# A nanobody against the helical face of a cytoplasmic protein

A proline sits in a short loop between two helices of the target, with charged and polar side chains on one side and small hydrophobic ones on the other. The target is identified only as a cytoplasmic protein, and this sequence may be one domain of it.

Target sequence: MHVISRAPFDAATNQFPNQAVALADLYRVIKREMYATPEDMKKRFPSLDRMKYREKWWVIDIGGGHLRVMFFADFERGKIFIKHITSHAEYDRLTEYYRRNKE

Starting nanobody: QVQLQESGGGLVQAGGSLRLSCAASGTDVSTSVNGWYRQAPGKEREFVAAITRNGKLAYADSVKGRFTISRDNAKNTVYLQMNSLKPEDTAVYYCAVIAVYELIDTMELYWGQGTQVTVSS

The two are predicted to dock like this:
Amino acid sequence: MHVISRAPFDAATNQFPNQAVALADLYRVIKREMYATPEDMKKRFPSLDRMKYREKWWVIDIGGGHLRVMFFADFERGKIFIKHITSHAEYDRLTEYYRRNKE
Amino acid sequence: QVQLQESGGGLVQAGGSLRLSCAASGTDVSTSVNGWYRQAPGKEREFVAAITRNGKLAYADSVKGRFTISRDNAKNTVYLQMNSLKPEDTAVYYCAVIAVYELIDTMELYWGQGTQVTVSS
């Protein structure tokens, strides 16, 4: 997939140094592999789930469930935009924000 | 070609100390996220310590206050000072380097071959 941009990964490795390897592995895997459908991506990432409050937004868990990666995906064009890489607590806060600010 | 060479492992009595070294070539540790991981037989590899690109430190709870990660940019080397060693610290210790290459907008992960640390009672 074409990953846009690396900046969220750089920030996350600084914020969560104990997850830096999991973050680097995620970046390498999604940059190298192509997913034609959400179902293809879910085979690779069983935790893949759709965001309720944003169209074409998705979430996966990494680092044994310690991190949530929220992203926009265009599977037809093979593009991923990373929106947030967060802890559980911050993910819950962001989900509540998006629930109140639906688009 | 990036290469990581760990050294400094060995056999030590409980309560002793060891200093692990990870000498890097083909990449610059001063602009990388550097880490130490360990793996005991029959267990998954676990996080031990990390130092970020801007010098922020993190440690596993089991090693806090006993282990210190550092790097020497002039020698392009990352260290793990291990004090007050316990039998449960027995493992193969791996150096990890997450290199960030700004000019080509990429991130790469490199592992060393590992060095055995054995702590006897």

Every structure and every change in binding described here is computed, not measured. Numbering runs sequentially along each chain and follows no antibody scheme. Each trial alters the parent sequence, meaning the best nanobody so far, and its substitutions are kept only if predicted binding improves.

## The CDR2 and CDR3 loops against the helices

Trial 1 changes aspartate 105 to serine in CDR3, where the aspartate forms a salt bridge with target Arg6. The predicted interface is about as good as that of the parent sequence, which stays in place. The backbone of Ser105 hydrogen-bonds to target Tyr27 and Lys31, while binder Met107 loses contact with Arg6. The salt bridge appears dispensable, or else the backbone bonds compensate for it.

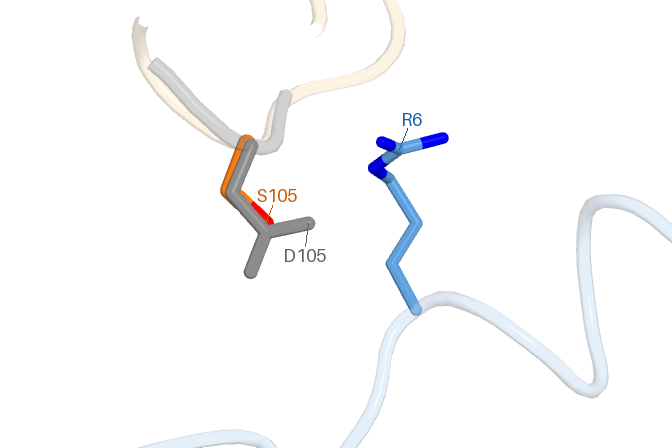
Aspartate 105 to serine beside target Arg6, with the old side chain in gray, the new one in orange and the target in blue. Here and below, any dashes link polar atoms that lie close in one sampled model; only those that persist from model to model count as bonds in the text.

Trial 2 changes threonine 52 to histidine in CDR2 and methionine 107 to glutamate in CDR3. Thr52 hydrogen-bonds to target Asn14 and rests against Pro17, while Met107 lies across target Arg6, Phe9, Asp10, Ala24 and Tyr27. In this variant, modelled binding is far weaker. No reliable arrangement of the complex emerges. Crowding at 52 and a charge in a partly hydrophobic patch are both plausible causes.

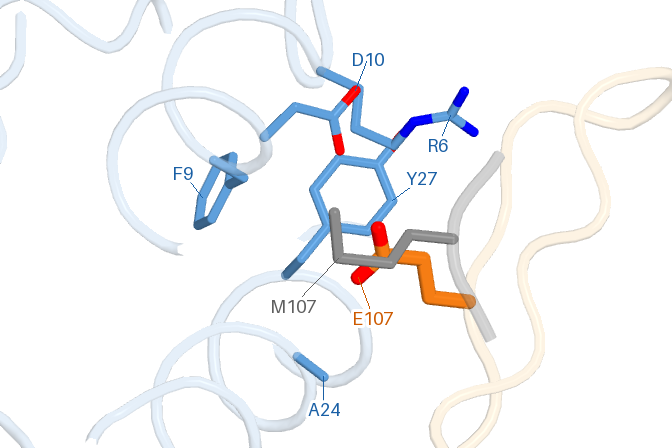
Methionine 107 to glutamate among target Arg6, Phe9, Asp10, Ala24 and Tyr27.

Trial 3 changes asparagine 54 to tyrosine, replacing a CDR2 residue that hydrogen-bonds to target Asn14. The model predicts improved binding, and the variant becomes the parent sequence. Tyr54 lies against Asn14 and hydrogen-bonds to target Asp10, although binder Glu102 loses its salt bridge to Arg6 and its unfavorable closeness to Asp10. The ring probably adds contact surface while carrying a polar group farther along the helix.

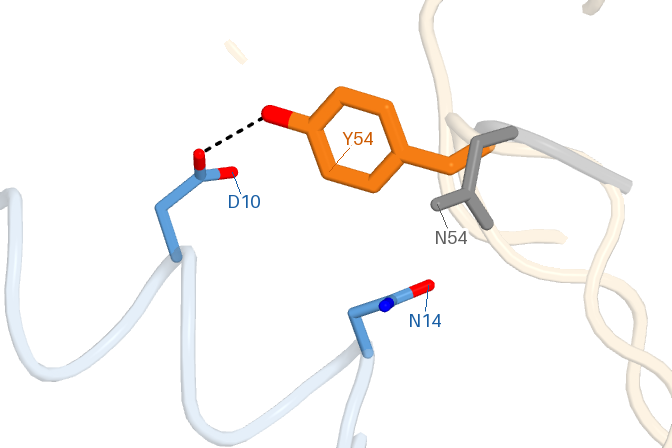
Asparagine 54 to tyrosine beside target Asp10 and Asn14.

Trial 4 changes tyrosine 54 to lysine and glutamate 102 to leucine. Tyr54 spans target Asp10 and Asn14, whereas Glu102 in CDR3 now only grazes Arg6. The computed interface is likely worse than that of the parent sequence. Lys54 finds no lasting partner, Leu102 remains peripheral, and binder Thr106 loses a hydrogen bond to target Lys31. Removal of the ring is the likelier cause, though neither substitution is tested alone.

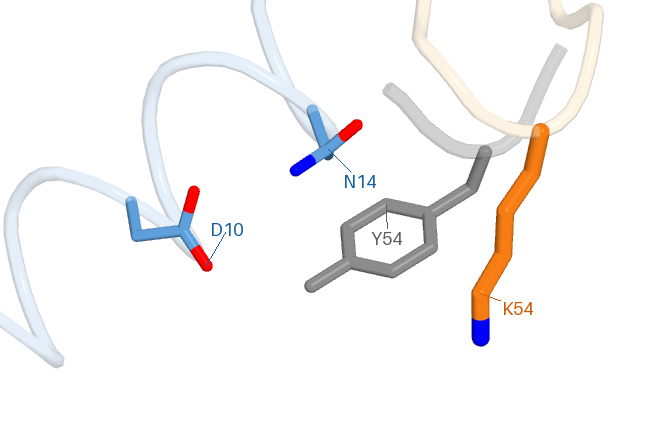
Tyrosine 54 to lysine, with target Asp10 and Asn14.

Trial 5 changes threonine 52 to lysine, at the contact with target Asn14 and Pro17. Predicted binding is far weaker than in the parent sequence, and the nanobody cannot be placed with confidence. The position may be too confined for a long, charged side chain.

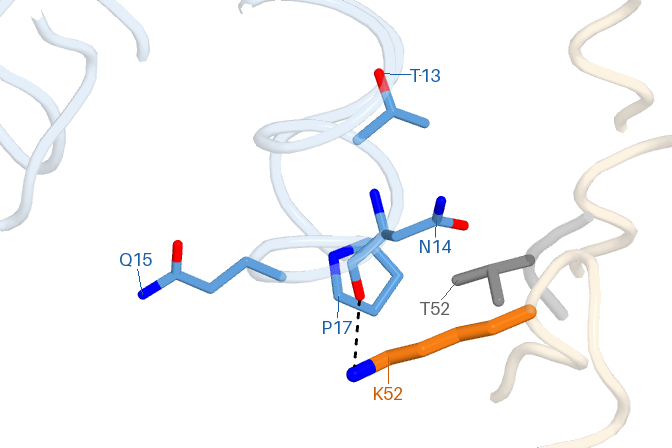
Threonine 52 to lysine near target Thr13, Asn14, Gln15 and Pro17.

Trial 6 changes isoleucine 98 to phenylalanine and threonine 106 to valine, both in CDR3. Ile98 covers target Ala20, Val21 and Ala24, and Thr106 hydrogen-bonds to target Lys31. The model predicts severely impaired binding and yields no dependable complex. A ring may not fit so close to the helix, and valine lacks the threonine hydroxyl, but these effects cannot be separated.

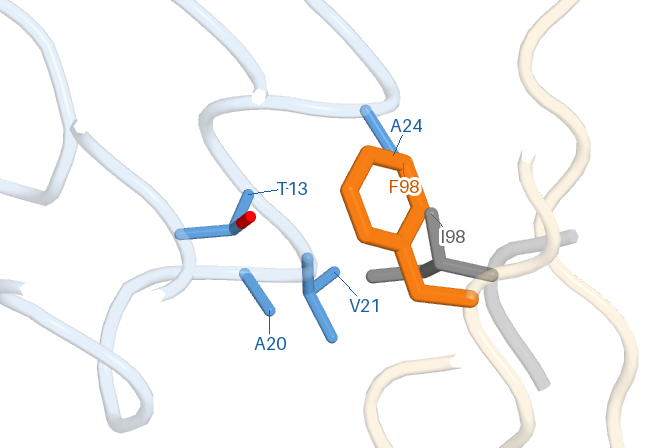
Isoleucine 98 to phenylalanine facing target Thr13, Ala20, Val21 and Ala24.

Trial 7 changes valine 100 to phenylalanine in CDR3, where the valine touches target Arg6. The predicted interface is likely better than that of the parent sequence, so Phe100 is carried forward with Tyr54. The ring reaches both Arg6 and Asp10 on the target. Binder Glu102 regains its salt bridge to Arg6, while Ile98 slips off target Val21. A broad, flat side chain probably covers this charged stretch better than valine can.

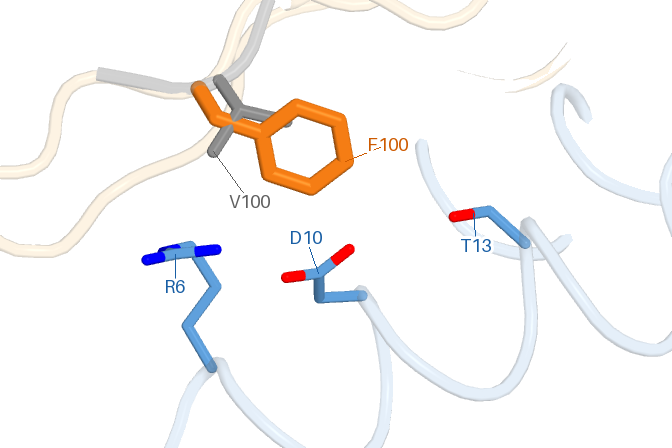
Valine 100 to phenylalanine beside target Arg6, Asp10 and Thr13.

## Around the target's Arg6, Asp10 and Thr13

Trial 8 changes valine 33 to aspartate in CDR1 and tyrosine 54 to serine. Val33 lightly brushes target Thr13 and Ala20, and Tyr54 engages target Asp10 and Asn14. In this variant, computed binding is far weaker. Asp33 hydrogen-bonds to Thr13 and Ser54 to Asn14, but binder Asp105 loses its salt bridge. The new bonds may not repay the cost of removing a ring and partly burying a charge.

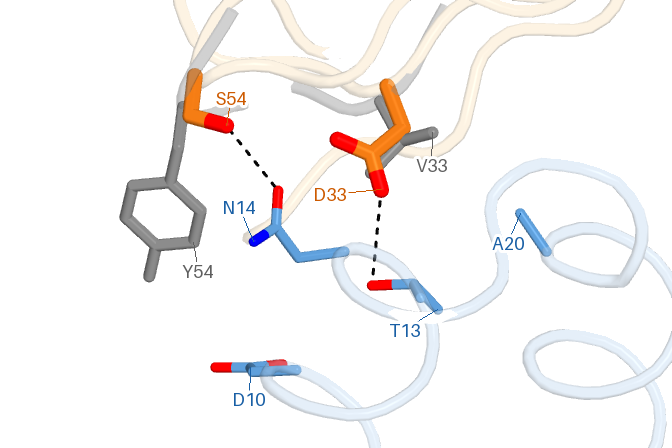
Tyrosine 54 to serine and valine 33 to aspartate, with target Asp10, Thr13, Asn14 and Ala20.

Trial 9 changes aspartate 105 to glutamate. In this parent sequence, Asp105 pairs with target Arg6 and bonds through its backbone to target Tyr27. The model predicts essentially unaltered binding, so aspartate stays. Glu105 keeps only the backbone bond, again suggesting that the salt bridge contributes little.

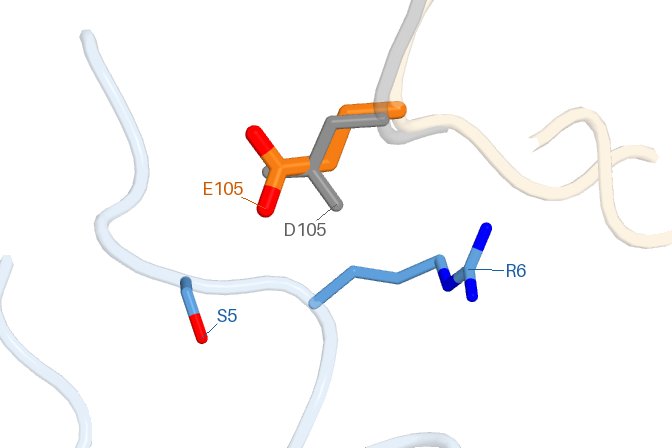
Aspartate 105 to glutamate near target Ser5 and Arg6.

Trial 10 changes phenylalanine 100 to leucine and methionine 107 to glutamate. Phe100 covers target Arg6 and Asp10, and Met107 meets target Arg6, Phe9, Ala24 and Tyr27. The modelled interface is far worse than that of the parent sequence. Leu100 reaches only Arg6. Glu107 gains a salt bridge to that arginine, but sits near the like charge of Asp10 and gives up Phe9, Ala24 and Tyr27. An ion pair seems a poor exchange for the packing lost at both positions.

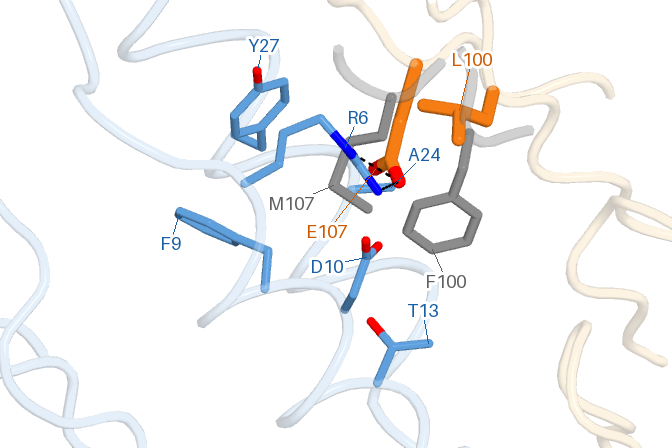
Methionine 107 to glutamate and phenylalanine 100 to leucine among target Arg6, Phe9, Asp10, Ala24 and Tyr27.

## The hydrophobic patch at target Val21

Trial 11 changes leucine 109 to glycine in CDR3, where the leucine rests on target Val21 and Ala24. Binding is predicted to be weaker than in the parent sequence. Gly109 scarcely reaches Ala24, although binder Ile98 returns to Val21. Glycine probably leaves the patch less well covered and may also loosen the loop.

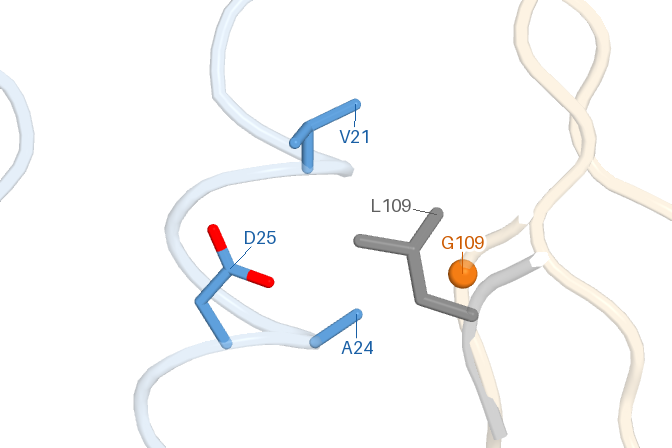
Leucine 109 to glycine opposite target Val21, Ala24 and Asp25.

## From target Asp10 to the Pro17 loop

Trial 12 changes arginine 53 to threonine in CDR2. Arg53 lies against target Asp10 and forms a salt bridge with it, close to the like charge of target Arg6. The model predicts greatly impaired binding. Thr53 hydrogen-bonds to target Asn14 instead, while binder Tyr54 loses its bond to Asp10 and binder Phe100 leaves Arg6. The arginine appears to anchor its neighbors, with a benefit that outweighs the nearby repulsion.

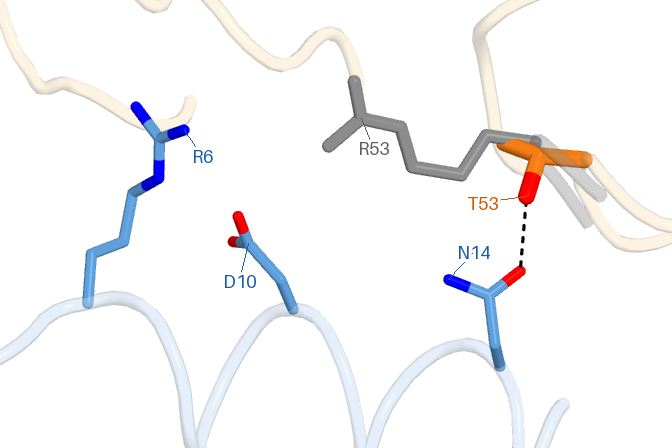
Arginine 53 to threonine, with target Arg6, Asp10 and Asn14.

Trial 13 changes threonine 52 to asparagine, again at target Asn14 and Pro17. The predicted interface is likely worse than that of the parent sequence. Asn52 bonds to the Asn14 backbone and no longer touches Pro17, and binder Tyr54 loses its bond to target Asp10. Threonine's compact pairing of hydroxyl and methyl probably suits a spot between an amide and a proline ring, which would also fit the histidine and lysine results.

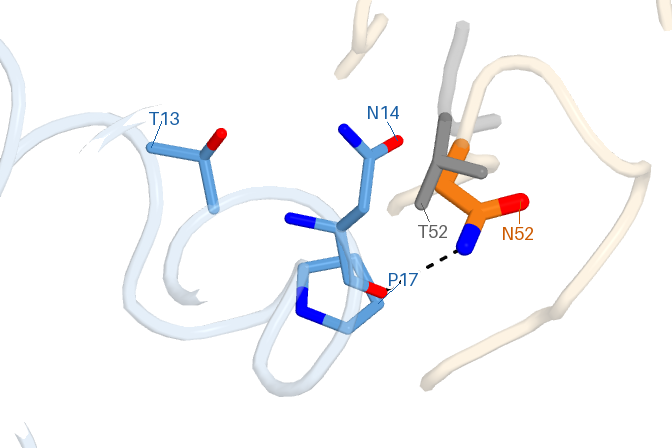
Threonine 52 to asparagine beside target Thr13, Asn14 and Pro17.

Trial 14 changes alanine 58 to proline in CDR2, where the alanine touches target Pro17. In this variant, modelled binding is far weaker. Pro58 still meets Pro17, though binder Ala50 no longer does. So small a contact change does not explain the large loss, which may come from proline straining the backbone.

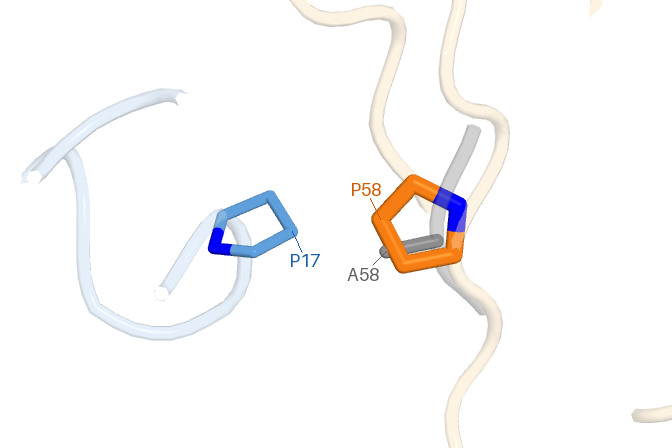
Alanine 58 to proline next to target Pro17.

Trial 15 changes valine 33 to serine and aspartate 105 to leucine. Val33 skims target Thr13 and Ala20, and Asp105 bonds to target Arg6 and Tyr27. The prediction is impaired binding. Ser33 only grazes Thr13, Leu105 keeps just the backbone bond to Tyr27, and binder Arg53 loses its packing against target Asp10. Since other substitutions at 105 shed the salt bridge harmlessly, the cost may lie in a smaller residue at 33 or a hydrophobic one at 105.

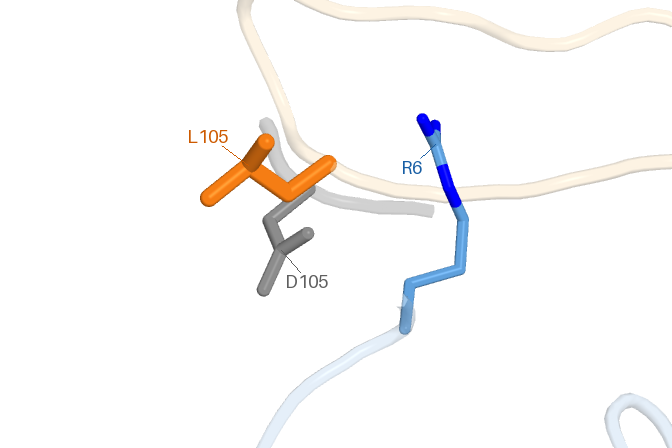
Aspartate 105 to leucine beside target Arg6.

Trial 16 changes arginine 53 to tyrosine and alanine 96 to glutamate. Arg53 pairs with target Asp10, and Ala96, at the base of CDR3, lies just within reach of target Val21. The computed interface is far worse than that of the parent sequence, and no trustworthy structure results. Losing the salt bridge would agree with trial 12, but a charge beside Val21 could also contribute.

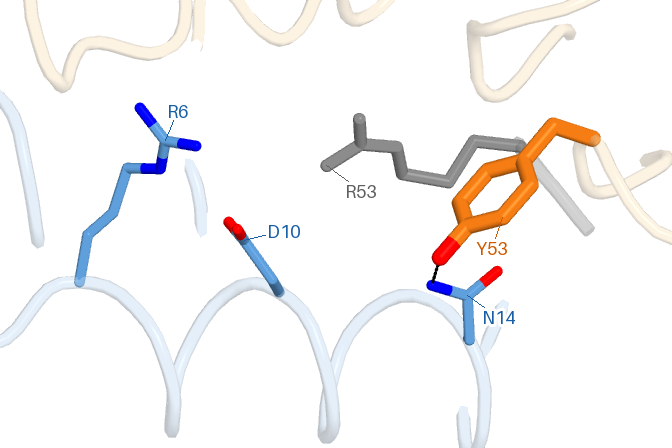
Arginine 53 to tyrosine near target Arg6, Asp10 and Asn14.

Trial 17 changes valine 33 to tyrosine and isoleucine 104 to threonine. Val33 makes marginal contact with target Thr13 and Ala20, and Ile104 in CDR3 has no consistent target partner. Predicted binding is stronger, and both substitutions enter the parent sequence. Tyr33 lies against target Pro17 and Ala20 and hydrogen-bonds to the Pro17 backbone, while Thr104 remains unengaged. Binder Lys56 gains contact with Pro17 and a bond to the target's Asn14 backbone, as binder Ala50 leaves Pro17. The tyrosine plausibly fills unused space, although its effect is not isolated.

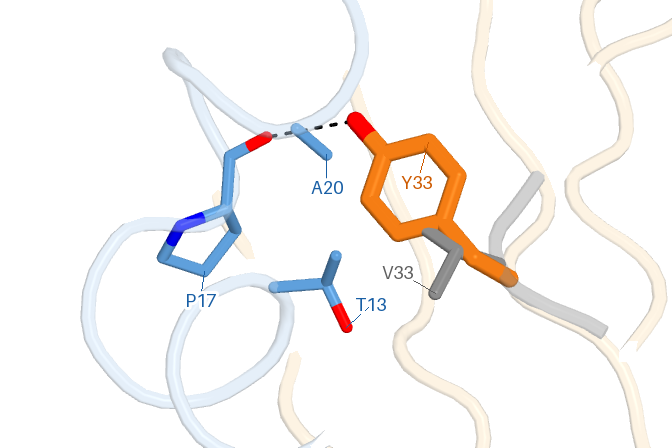
Valine 33 to tyrosine among target Thr13, Pro17 and Ala20.

Trial 18 changes lysine 56 to arginine in CDR2. Lys56 runs along target Asn14 and Pro17 and bonds to the Asn14 backbone. The model predicts about the same binding, so lysine stays. Arg56 still touches Pro17 and bonds to the backbone of both Asn14 and Gln15 on the target. Either long, basic side chain seems to serve.

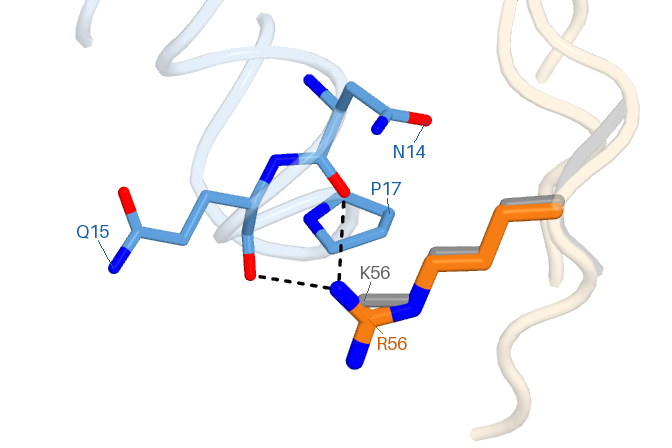
Lysine 56 to arginine beside target Asn14, Gln15 and Pro17.

## The whole interface

The best design comes from trial 17 and combines valine 33 to tyrosine, asparagine 54 to tyrosine, valine 100 to phenylalanine and isoleucine 104 to threonine. It is predicted to bind far better than the starting nanobody, and its interface is modelled with confidence.

Final sequence: QVQLQESGGGLVQAGGSLRLSCAASGTDVSTSYNGWYRQAPGKEREFVAAITRYGKLAYADSVKGRFTISRDNAKNTVYLQMNSLKPEDTAVYYCAVIAFYELTDTMELYWGQGTQVTVSS

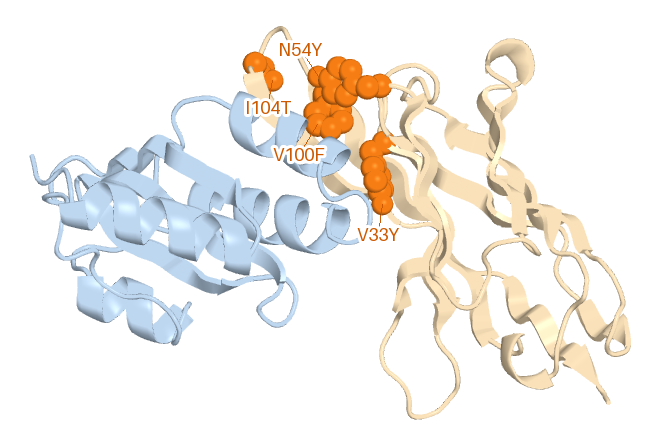
The final complex, with the target in pale blue, the binder in pale orange and the side chains that differ from the start as orange spheres.

The predictions favor adding aromatic side chains where smaller residues make limited contact, while preserving the close fits around them. At target Arg6, Asp10 and Asn14, they favor a binder with Arg53 for the salt bridge, Tyr54 for packing and hydrogen bonding, and Phe100 for coverage. Around target Pro17, they favor compact Thr52 and Ala58, lysine or arginine at 56, and Tyr33, which is tested only alongside Thr104.

The target surface formed by Phe9, Ala20, Val21, Ala24 and Tyr27 appears to need hydrophobic partners. The evidence is direct for binder Leu109 and comes from paired substitutions for Ile98 and Met107. Framework Tyr37, Phe47 and Trp111 also touch the target but are untested. Binder position 105 is more permissive, accepting serine or glutamate.

On the binder, the predictions argue against larger residues at 52, removal of Arg53, proline at 58 and glycine at 109. Variants with an acidic residue at 33, 96 or 107 also fare much worse, always in combination with another substitution. A new hydrogen bond or salt bridge is not enough to improve predicted binding here when it comes at the expense of existing packing.